Target, the Required for excision 1-B domain-containing protein: MTGEAVRELLQRLRALQSERVETYRLFEEGHRAYLSSAPRYDFPRYRQLVHEVTVAFSGISREVLDIAGRLRDELGRPDLAQHLARLQEREQEKLQLTAQLQLARQQAQEQPEVDTHQQEVQELKHK

Starting binder, a nanobody numbered sequentially along its chain: EVQLVESGGGLVQAGGSLRLSCVASGIKNIALEMAWYRQPPGNERDWVATIVLGGTDYADSVKGRFTVSRDNAKNTLYLQMNSLEPEDTATYYCWDEDSAIWGQGTLVTVSS

Predicted starting complex, target first:
Amino acid sequence: MTGEAVRELLQRLRALQSERVETYRLFEEGHRAYLSSAPRYDFPRYRQLVHEVTVAFSGISREVLDIAGRLRDELGRPDLAQHLARLQEREQEKLQLTAQLQLARQQAQEQPEVDTHQQEVQELKHK
Amino acid sequence: EVQLVESGGGLVQAGGSLRLSCVASGIKNIALEMAWYRQPPGNERDWVATIVLGGTDYADSVKGRFTVSRDNAKNTLYLQMNSLEPEDTATYYCWDEDSAIWGQGTLVTVSS
């Protein structure tokens, strides 16, 4: 009974993480297309993608937090809830680094003569 | 509650540079879309620049002279203004799209 409930929640978590991976793939593909639209960047199209992926990421995070709460409060598994909290921290860091890398890549493309932009891209890729 | 506080404005001679800052507080996650606007004396608020996660866009009048950027660790939005002209004189406002709030503004005066 309790084991079945925990298993179902972890299966939903796995599905949510798969949705996150796919959302990042679409986000990165969209940014690549945005950079390829230079010198007249298609900002409106990319802006719409950012809004759409933001909604998706927010929805996924909300469900993960709900799963963590149920594991902690309903199923007596605060150990699993703690693991999910750490996962959410890592996912937030990943999104911040992705955004930093995308901005650095645009700067490097717009000012190719400025070597520090390309150096920043390389540094962010290794984080 | 989200609050935005601009700083860095002042008096500068034409041709000079200034960097404006906007510190955001109360944002739960990364601020996803933020913008700079400016209001010249006696005029309406004009769009200057927008930044989203991986992209930026600028008004034609400032393109090439102004650069918007941000530091997510400090929740701070920046506007680097170079080659300033008297026409850039305005109160500059920070805008957060998600919360639909403005900062208090910071005055930039460019003298000839």

The site lies on the target's helices. It offers aromatic side chains (Phe27, Tyr34, Phe43, Tyr46, Phe57), aliphatic ones (Val50, Val55, Leu95, Ala99, Leu103) and polar or charged ones, including His31, Arg47, His51, Thr54 and Gln106. Each round makes a substitution in the binder and compares it with the parent sequence, the best design up to that point. All structures here, and all gains, losses and ties, are computed rather than measured.

Problem: Binder Leu53, in CDR2, rests against target Phe27, Val50 and Ala99. How does leucine 53 to tyrosine look for predicted binding?

Solution: Poor; modelled binding deteriorates. No reliable pose emerges. A rigid ring with a polar hydroxyl may fit these nonpolar neighbours less well than leucine does.

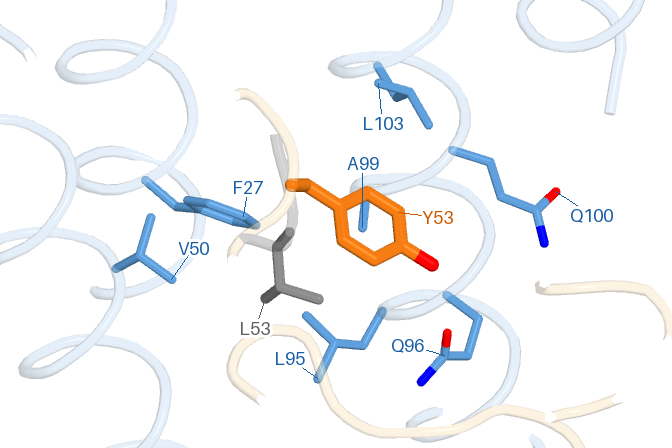
Leucine 53 to tyrosine near target Phe27, Val50 and Ala99, with the old side chain gray, the new one orange and target residues blue. In every panel, a dashed line is a polar contact in that particular model; the text counts only contacts that most of the models share.

Problem: The backbone of binder Gly54, in CDR2, hydrogen-bonds to target His31. Is the glycine 54 to leucine variant predicted to bind more strongly?

Solution: No, it appears comparable, and glycine stays. The binder shifts, and leucine meets target Tyr34, Tyr46, Leu103 and Gln106. The His31 bond goes, as does packing by binder Thr50 and Ile51, so gains and losses may cancel.

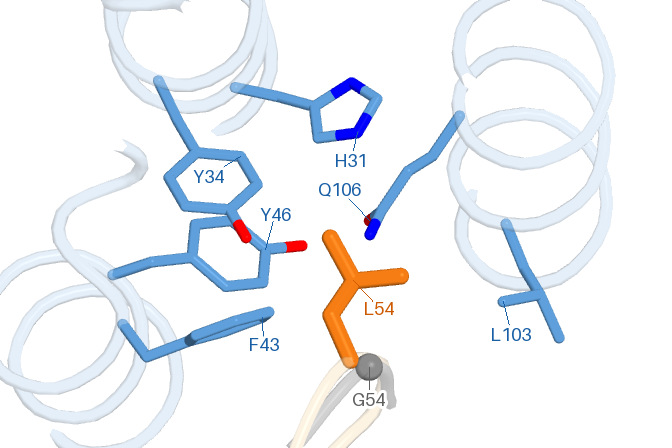
Glycine 54 to leucine near target His31, Tyr34, Tyr46 and Leu103, with the old binder overlaid on the new pose.

Problem: Binder Gly54 still has its backbone bond to target His31. Good or bad for predicted binding: glycine 54 to phenylalanine?

Solution: Very bad, in the model. The binder cannot be placed with confidence. A shift that accommodates leucine may not suffice for a larger, stiffer ring.

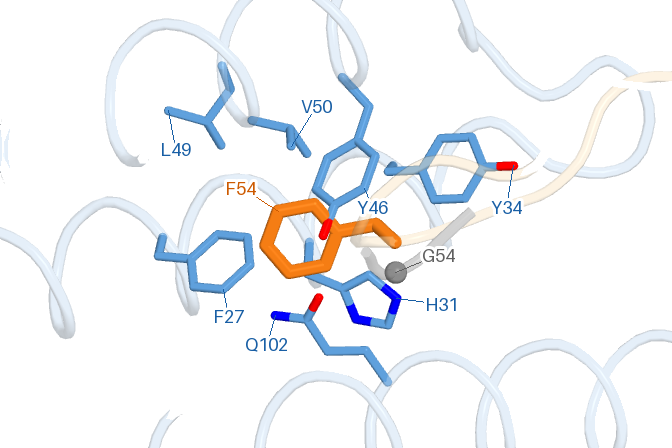
Glycine 54 to phenylalanine, overlaid on the parent pose near target Phe27, His31 and Tyr46.

Problem: Binder Glu33, in CDR1, forms a salt bridge with target Arg47 and a hydrogen bond with target His51. Might the glutamate 33 to tryptophan variant be expected to bind more poorly?

Solution: Yes, much poorer binding is expected, and the pose becomes uncertain. Tryptophan adds bulk and cannot pair with arginine's positive charge, so it probably forfeits a polar anchor.

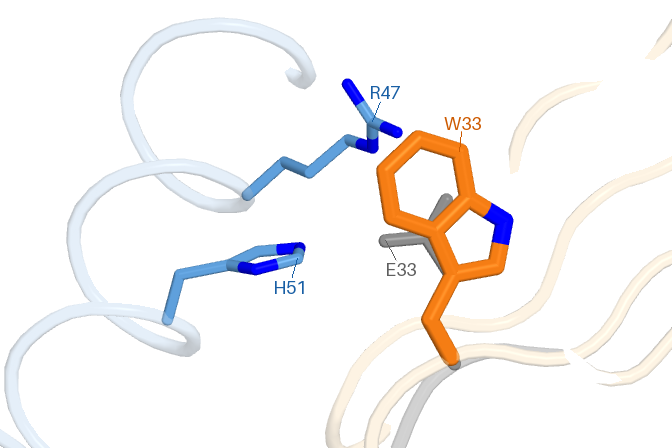
Glutamate 33 to tryptophan, overlaid on the parent pose beside target Arg47 and His51.

Problem: Binder Asp57, in CDR2, lies against target Phe43. What's the likely effect of aspartate 57 to tyrosine?

Solution: A large predicted loss in binding, with no dependable pose. Pairing two aromatic rings sounds attractive, but size, shape and charge all change together, and any of them could be responsible.

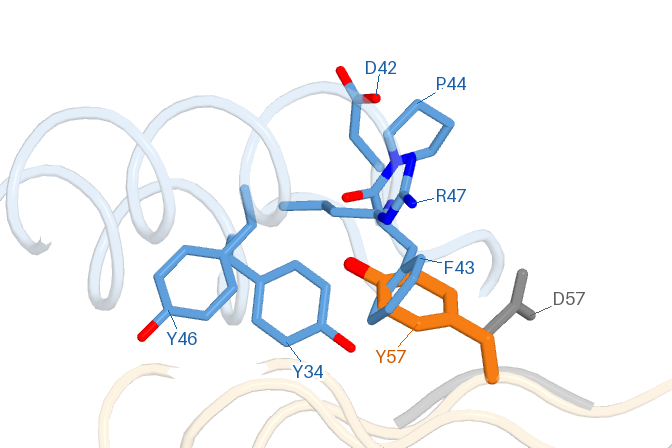
Aspartate 57 to tyrosine, overlaid on the parent pose near target Phe43, Tyr46 and Arg47.

Problem: Binder Gly55, in CDR2, only grazes target Tyr34, Phe43, Tyr46, Leu103 and Gln106. How does glycine 55 to alanine look for predicted binding?

Solution: Promising: modelled binding improves, and this variant becomes the parent sequence. The new methyl group nestles against target Tyr34, Phe43 and Tyr46. It probably fills a small gap among the rings, and may also steady the loop. Other contacts rearrange, with binder Leu32 moving from target Thr54 to Phe27 and Val50.

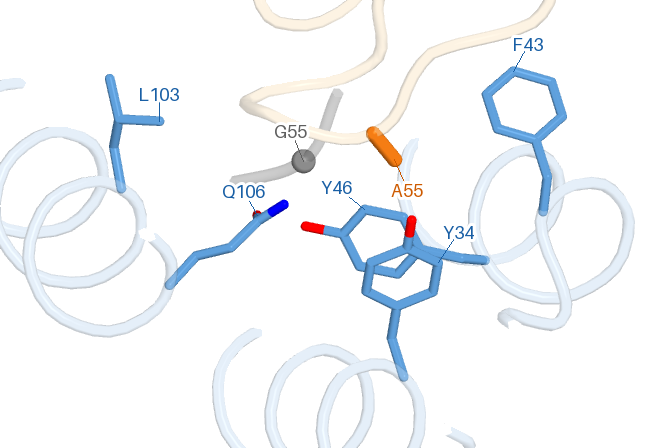
Glycine 55 to alanine among target Tyr34, Phe43 and Tyr46.

Problem: Binder Asp98, in CDR3, touches target Thr54 and hydrogen-bonds to target Ser58. Is the aspartate 98 to lysine variant predicted to bind more strongly?

Solution: No, it appears comparable, so aspartate stays. Lysine finds no lasting partner, and the binder shifts, trading contacts elsewhere. Tolerance of a charge reversal suggests that the aspartate's contacts add little or are easily compensated.

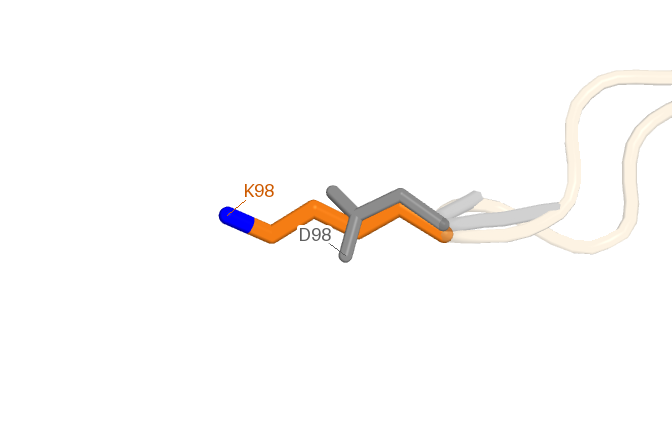
Aspartate 98 to lysine, with the old binder overlaid on the new pose and no target residue close enough to draw.

Problem: With Ala55 beside it, binder Gly54 now makes its backbone hydrogen bond to target Gln106. Good or bad for predicted binding: glycine 54 to leucine in this parent sequence?

Solution: Very bad, by the prediction, and no convincing pose is found. The same substitution was neutral next to Gly55. Alanine may have taken up the room or flexibility that leucine needed, a reminder that a substitution's effect depends on its neighbours.

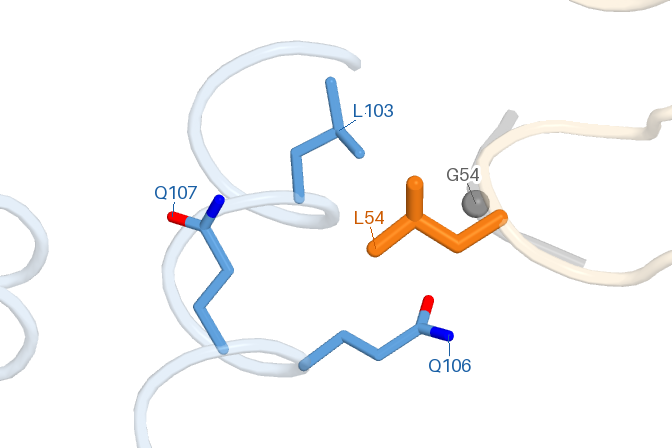
Glycine 54 to leucine near target Leu103, Gln106 and Gln107.

Problem: Binder Gly54 keeps its backbone bond to target Gln106. Might the glycine 54 to alanine variant be expected to bind more poorly?

Solution: Yes, poorer binding is expected. Alanine preserves the bond and packs against target Leu103 and Gln106, but binder Leu32 loses target Phe27, and binder Asp98 loses target Thr54 and Ser58. Beside Ala55, even a methyl group may disturb how the loop sits.

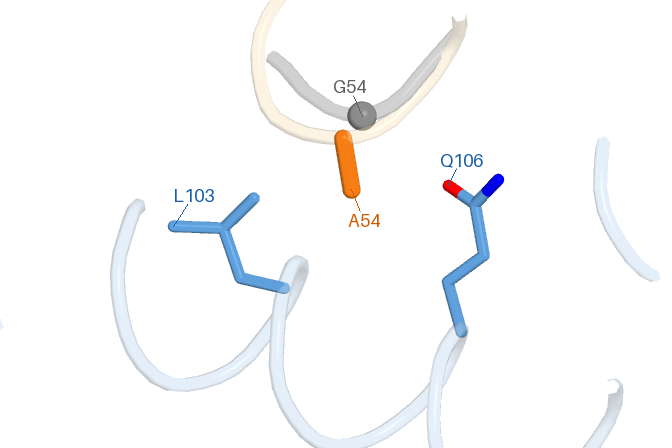
Glycine 54 to alanine beside target Leu103 and Gln106.

Problem: Binder Val52, in CDR2, is surrounded by target Phe43, Tyr46, Arg47 and Val50. What's the likely effect of valine 52 to isoleucine?

Solution: A large predicted loss in binding. Isoleucine keeps the other neighbours but loses Tyr46, while binder Leu32 and Leu53 change partners. Valine seems to fill this pocket already, so an extra carbon may push the loop out of position.

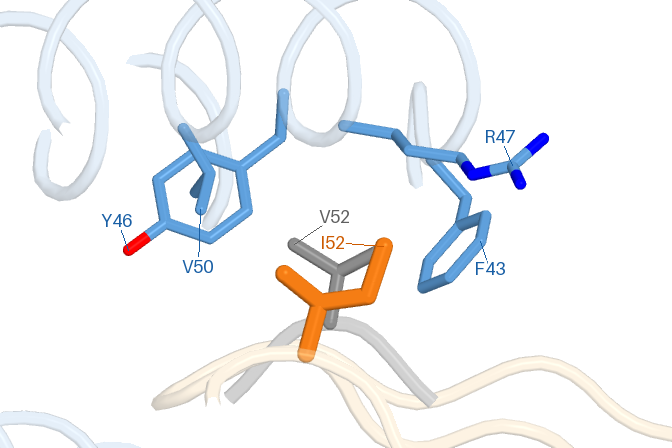
Valine 52 to isoleucine among target Phe43, Tyr46, Arg47 and Val50.

Problem: Binder Glu97, in CDR3, has no consistent contact with the target. How does glutamate 97 to phenylalanine look for predicted binding?

Solution: Very promising: modelled binding improves greatly, and the new parent sequence carries both Ala55 and Phe97. The ring lies on target His51, Thr54 and Val55. Binder Glu33 also gains a hydrogen bond to target His51, and binder Asn29 bonds to the backbone of target Thr54. Replacing an unpaired charge with a broad nonpolar face probably buries more helix surface and supports these polar contacts.

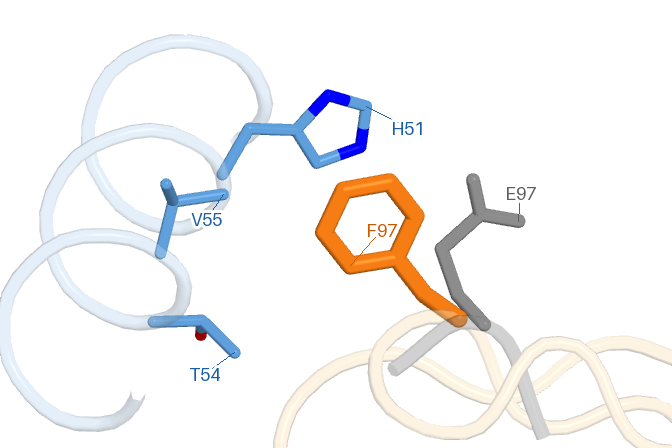
Glutamate 97 to phenylalanine beside target His51, Thr54 and Val55.

Problem: Binder Leu32, in CDR1, sits against target Phe27 and Val50. Is the leucine 32 to methionine variant predicted to bind more strongly?

Solution: No, it appears to bind far more weakly, without a settled pose. Both side chains are hydrophobic, so leucine's branched shape may suit this spot better than a long, flexible chain.

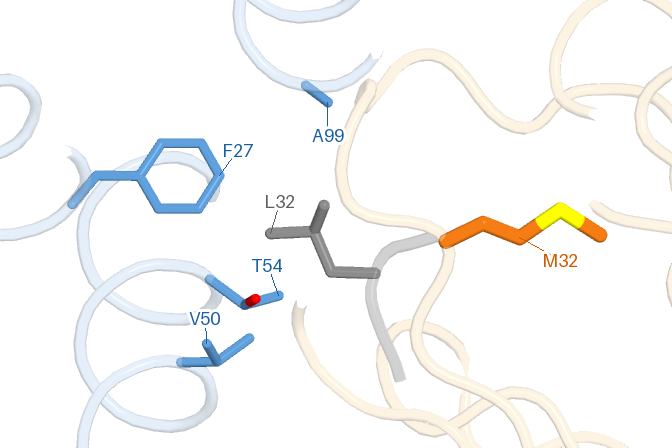
Leucine 32 to methionine, overlaid on the parent pose near target Phe27, Val50 and Thr54.

Problem: Binder Ile30, in CDR1, contacts target Leu95 and Gln96. Good or bad for predicted binding: isoleucine 30 to leucine?

Solution: Bad, in the model. Leucine keeps both partners and reaches target Ala99, but binder Asn29 loses its bond to target Thr54 and its packing against target Phe57. Moving the branch point may nudge the loop, costing the neighbour more than leucine gains.

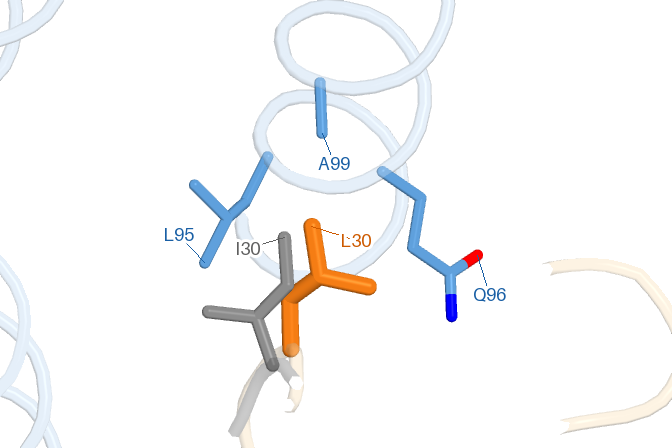
Isoleucine 30 to leucine beside target Leu95, Gln96 and Ala99.

Problem: Binder Asp57 still lies against target Phe43. Might the aspartate 57 to asparagine variant be expected to bind more poorly?

Solution: Yes, much poorer binding is expected, and the placement is unreliable. Asparagine is nearly the same size, so bulk cannot be the explanation here. Both it and tyrosine remove the negative charge, which may therefore matter, although the Phe43 contact does not show why.

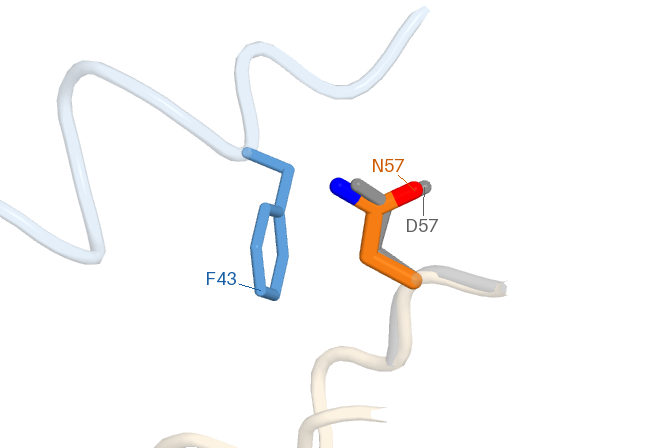
Aspartate 57 to asparagine, overlaid on the parent pose beside target Phe43.

Problem: Binder Leu53 now touches target His31, Ala99, Gln102 and Leu103. What's the likely effect of leucine 53 to phenylalanine?

Solution: A large predicted loss in binding. The pose shifts, placing the ring against target Phe27, Val53, Leu95 and Ala99. Binder Asn29 loses target Thr54 and Phe57, and binder Ile30 loses target Leu95. The ring apparently fits only at CDR1's expense, suggesting that tyrosine's hydroxyl was not its only drawback.

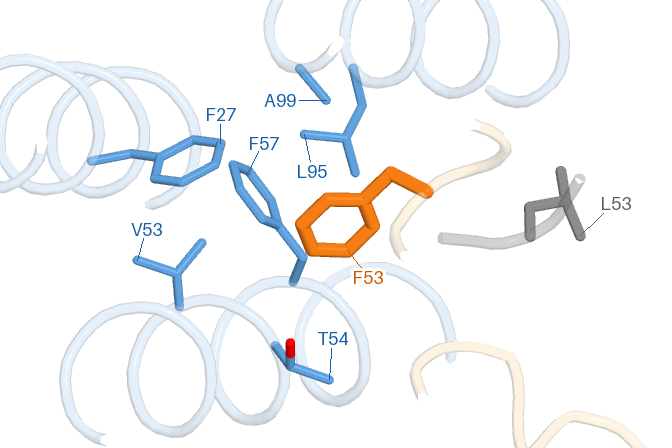
Leucine 53 to phenylalanine near target Phe27, Val53, Leu95 and Ala99, with the old binder overlaid on the new pose.

Problem: Binder Val52 retains its contacts with target Phe43, Tyr46, Arg47 and Val50. With Phe97 present, how does valine 52 to isoleucine look for predicted binding?

Solution: Very poor; modelled binding deteriorates sharply, this time with no trustworthy pose. The added CDR3 packing does not rescue the substitution, consistent with a pocket that has no room to spare.

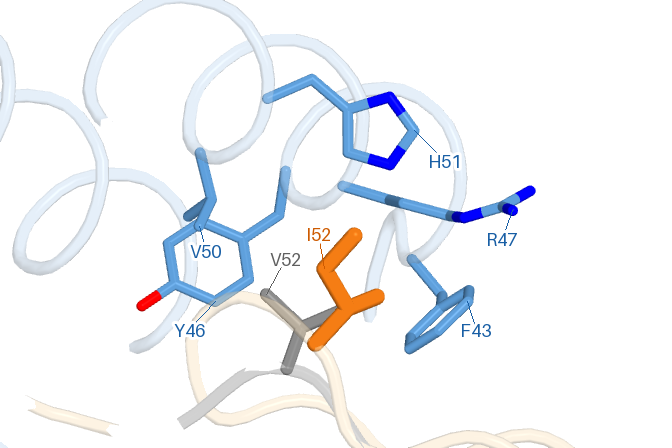
Valine 52 to isoleucine, overlaid on the parent pose among target Phe43, Tyr46, Arg47 and Val50.

Problem: Binder Leu53 remains against target His31, Ala99, Gln102 and Leu103. Is the leucine 53 to isoleucine variant predicted to bind more strongly?

Solution: No, it appears to bind far more weakly. Isoleucine touches target Phe27, Ala99 and Gln102, and its backbone bonds to target Tyr46. However, it gives up His31 and Leu103, and binder Asn29 and Leu32 lose contacts. Since an isomer fares badly as well as the rings, leucine's particular shape probably matters.

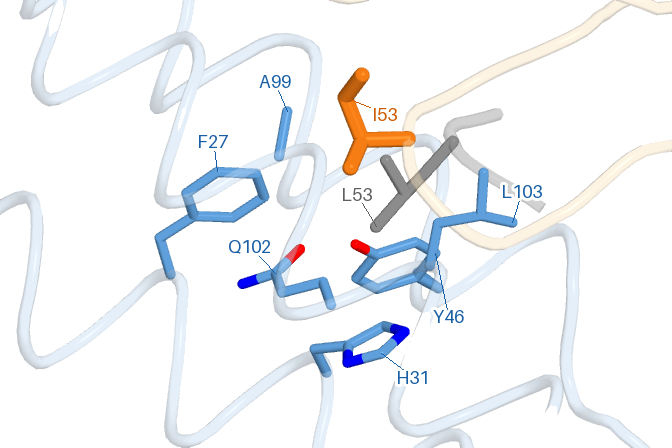
Leucine 53 to isoleucine near target Phe27, His31, Tyr46 and Ala99.

The best design overall carries glycine 55 to alanine and glutamate 97 to phenylalanine. It is predicted to bind far better than the starting nanobody, with a confidently modelled interface.

Final sequence: EVQLVESGGGLVQAGGSLRLSCVASGIKNIALEMAWYRQPPGNERDWVATIVLGATDYADSVKGRFTVSRDNAKNTLYLQMNSLEPEDTATYYCWDFDSAIWGQGTLVTVSS

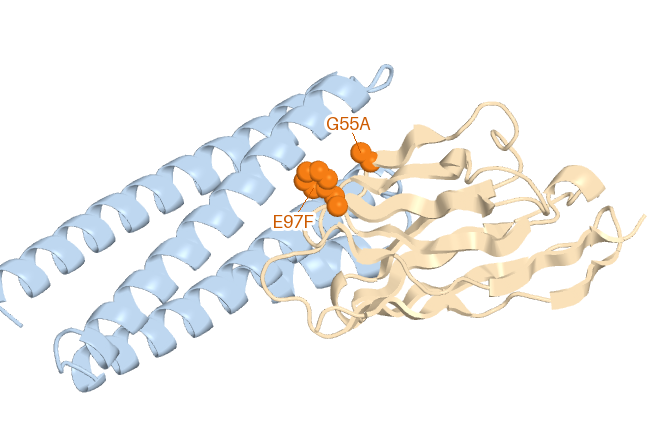
The whole final complex, with the target pale blue, the binder pale orange and the side chains that differ from the start shown as orange spheres.

For this target, the predictions favor adding nonpolar surface where the binder has little contact: a small alanine at binder position 55 against target Tyr34, Phe43 and Tyr46, and an aromatic ring at binder position 97 over target His51, Thr54 and Val55.

They favor keeping the close-fitting aliphatic residues of CDR1 and CDR2, namely binder Ile30, Leu32, Val52 and Leu53. They also favor binder Gly54 next to Ala55, binder Glu33 paired with target Arg47 and His51, and binder Asp57, perhaps for its charge. Binder position 98 appears more forgiving.

The predictions argue against aromatic rings at binder positions 33, 53, 54 and 57, and against assuming that a similar side chain will fit an already packed site. A new contact seems worth having only if the surrounding loops stay well seated.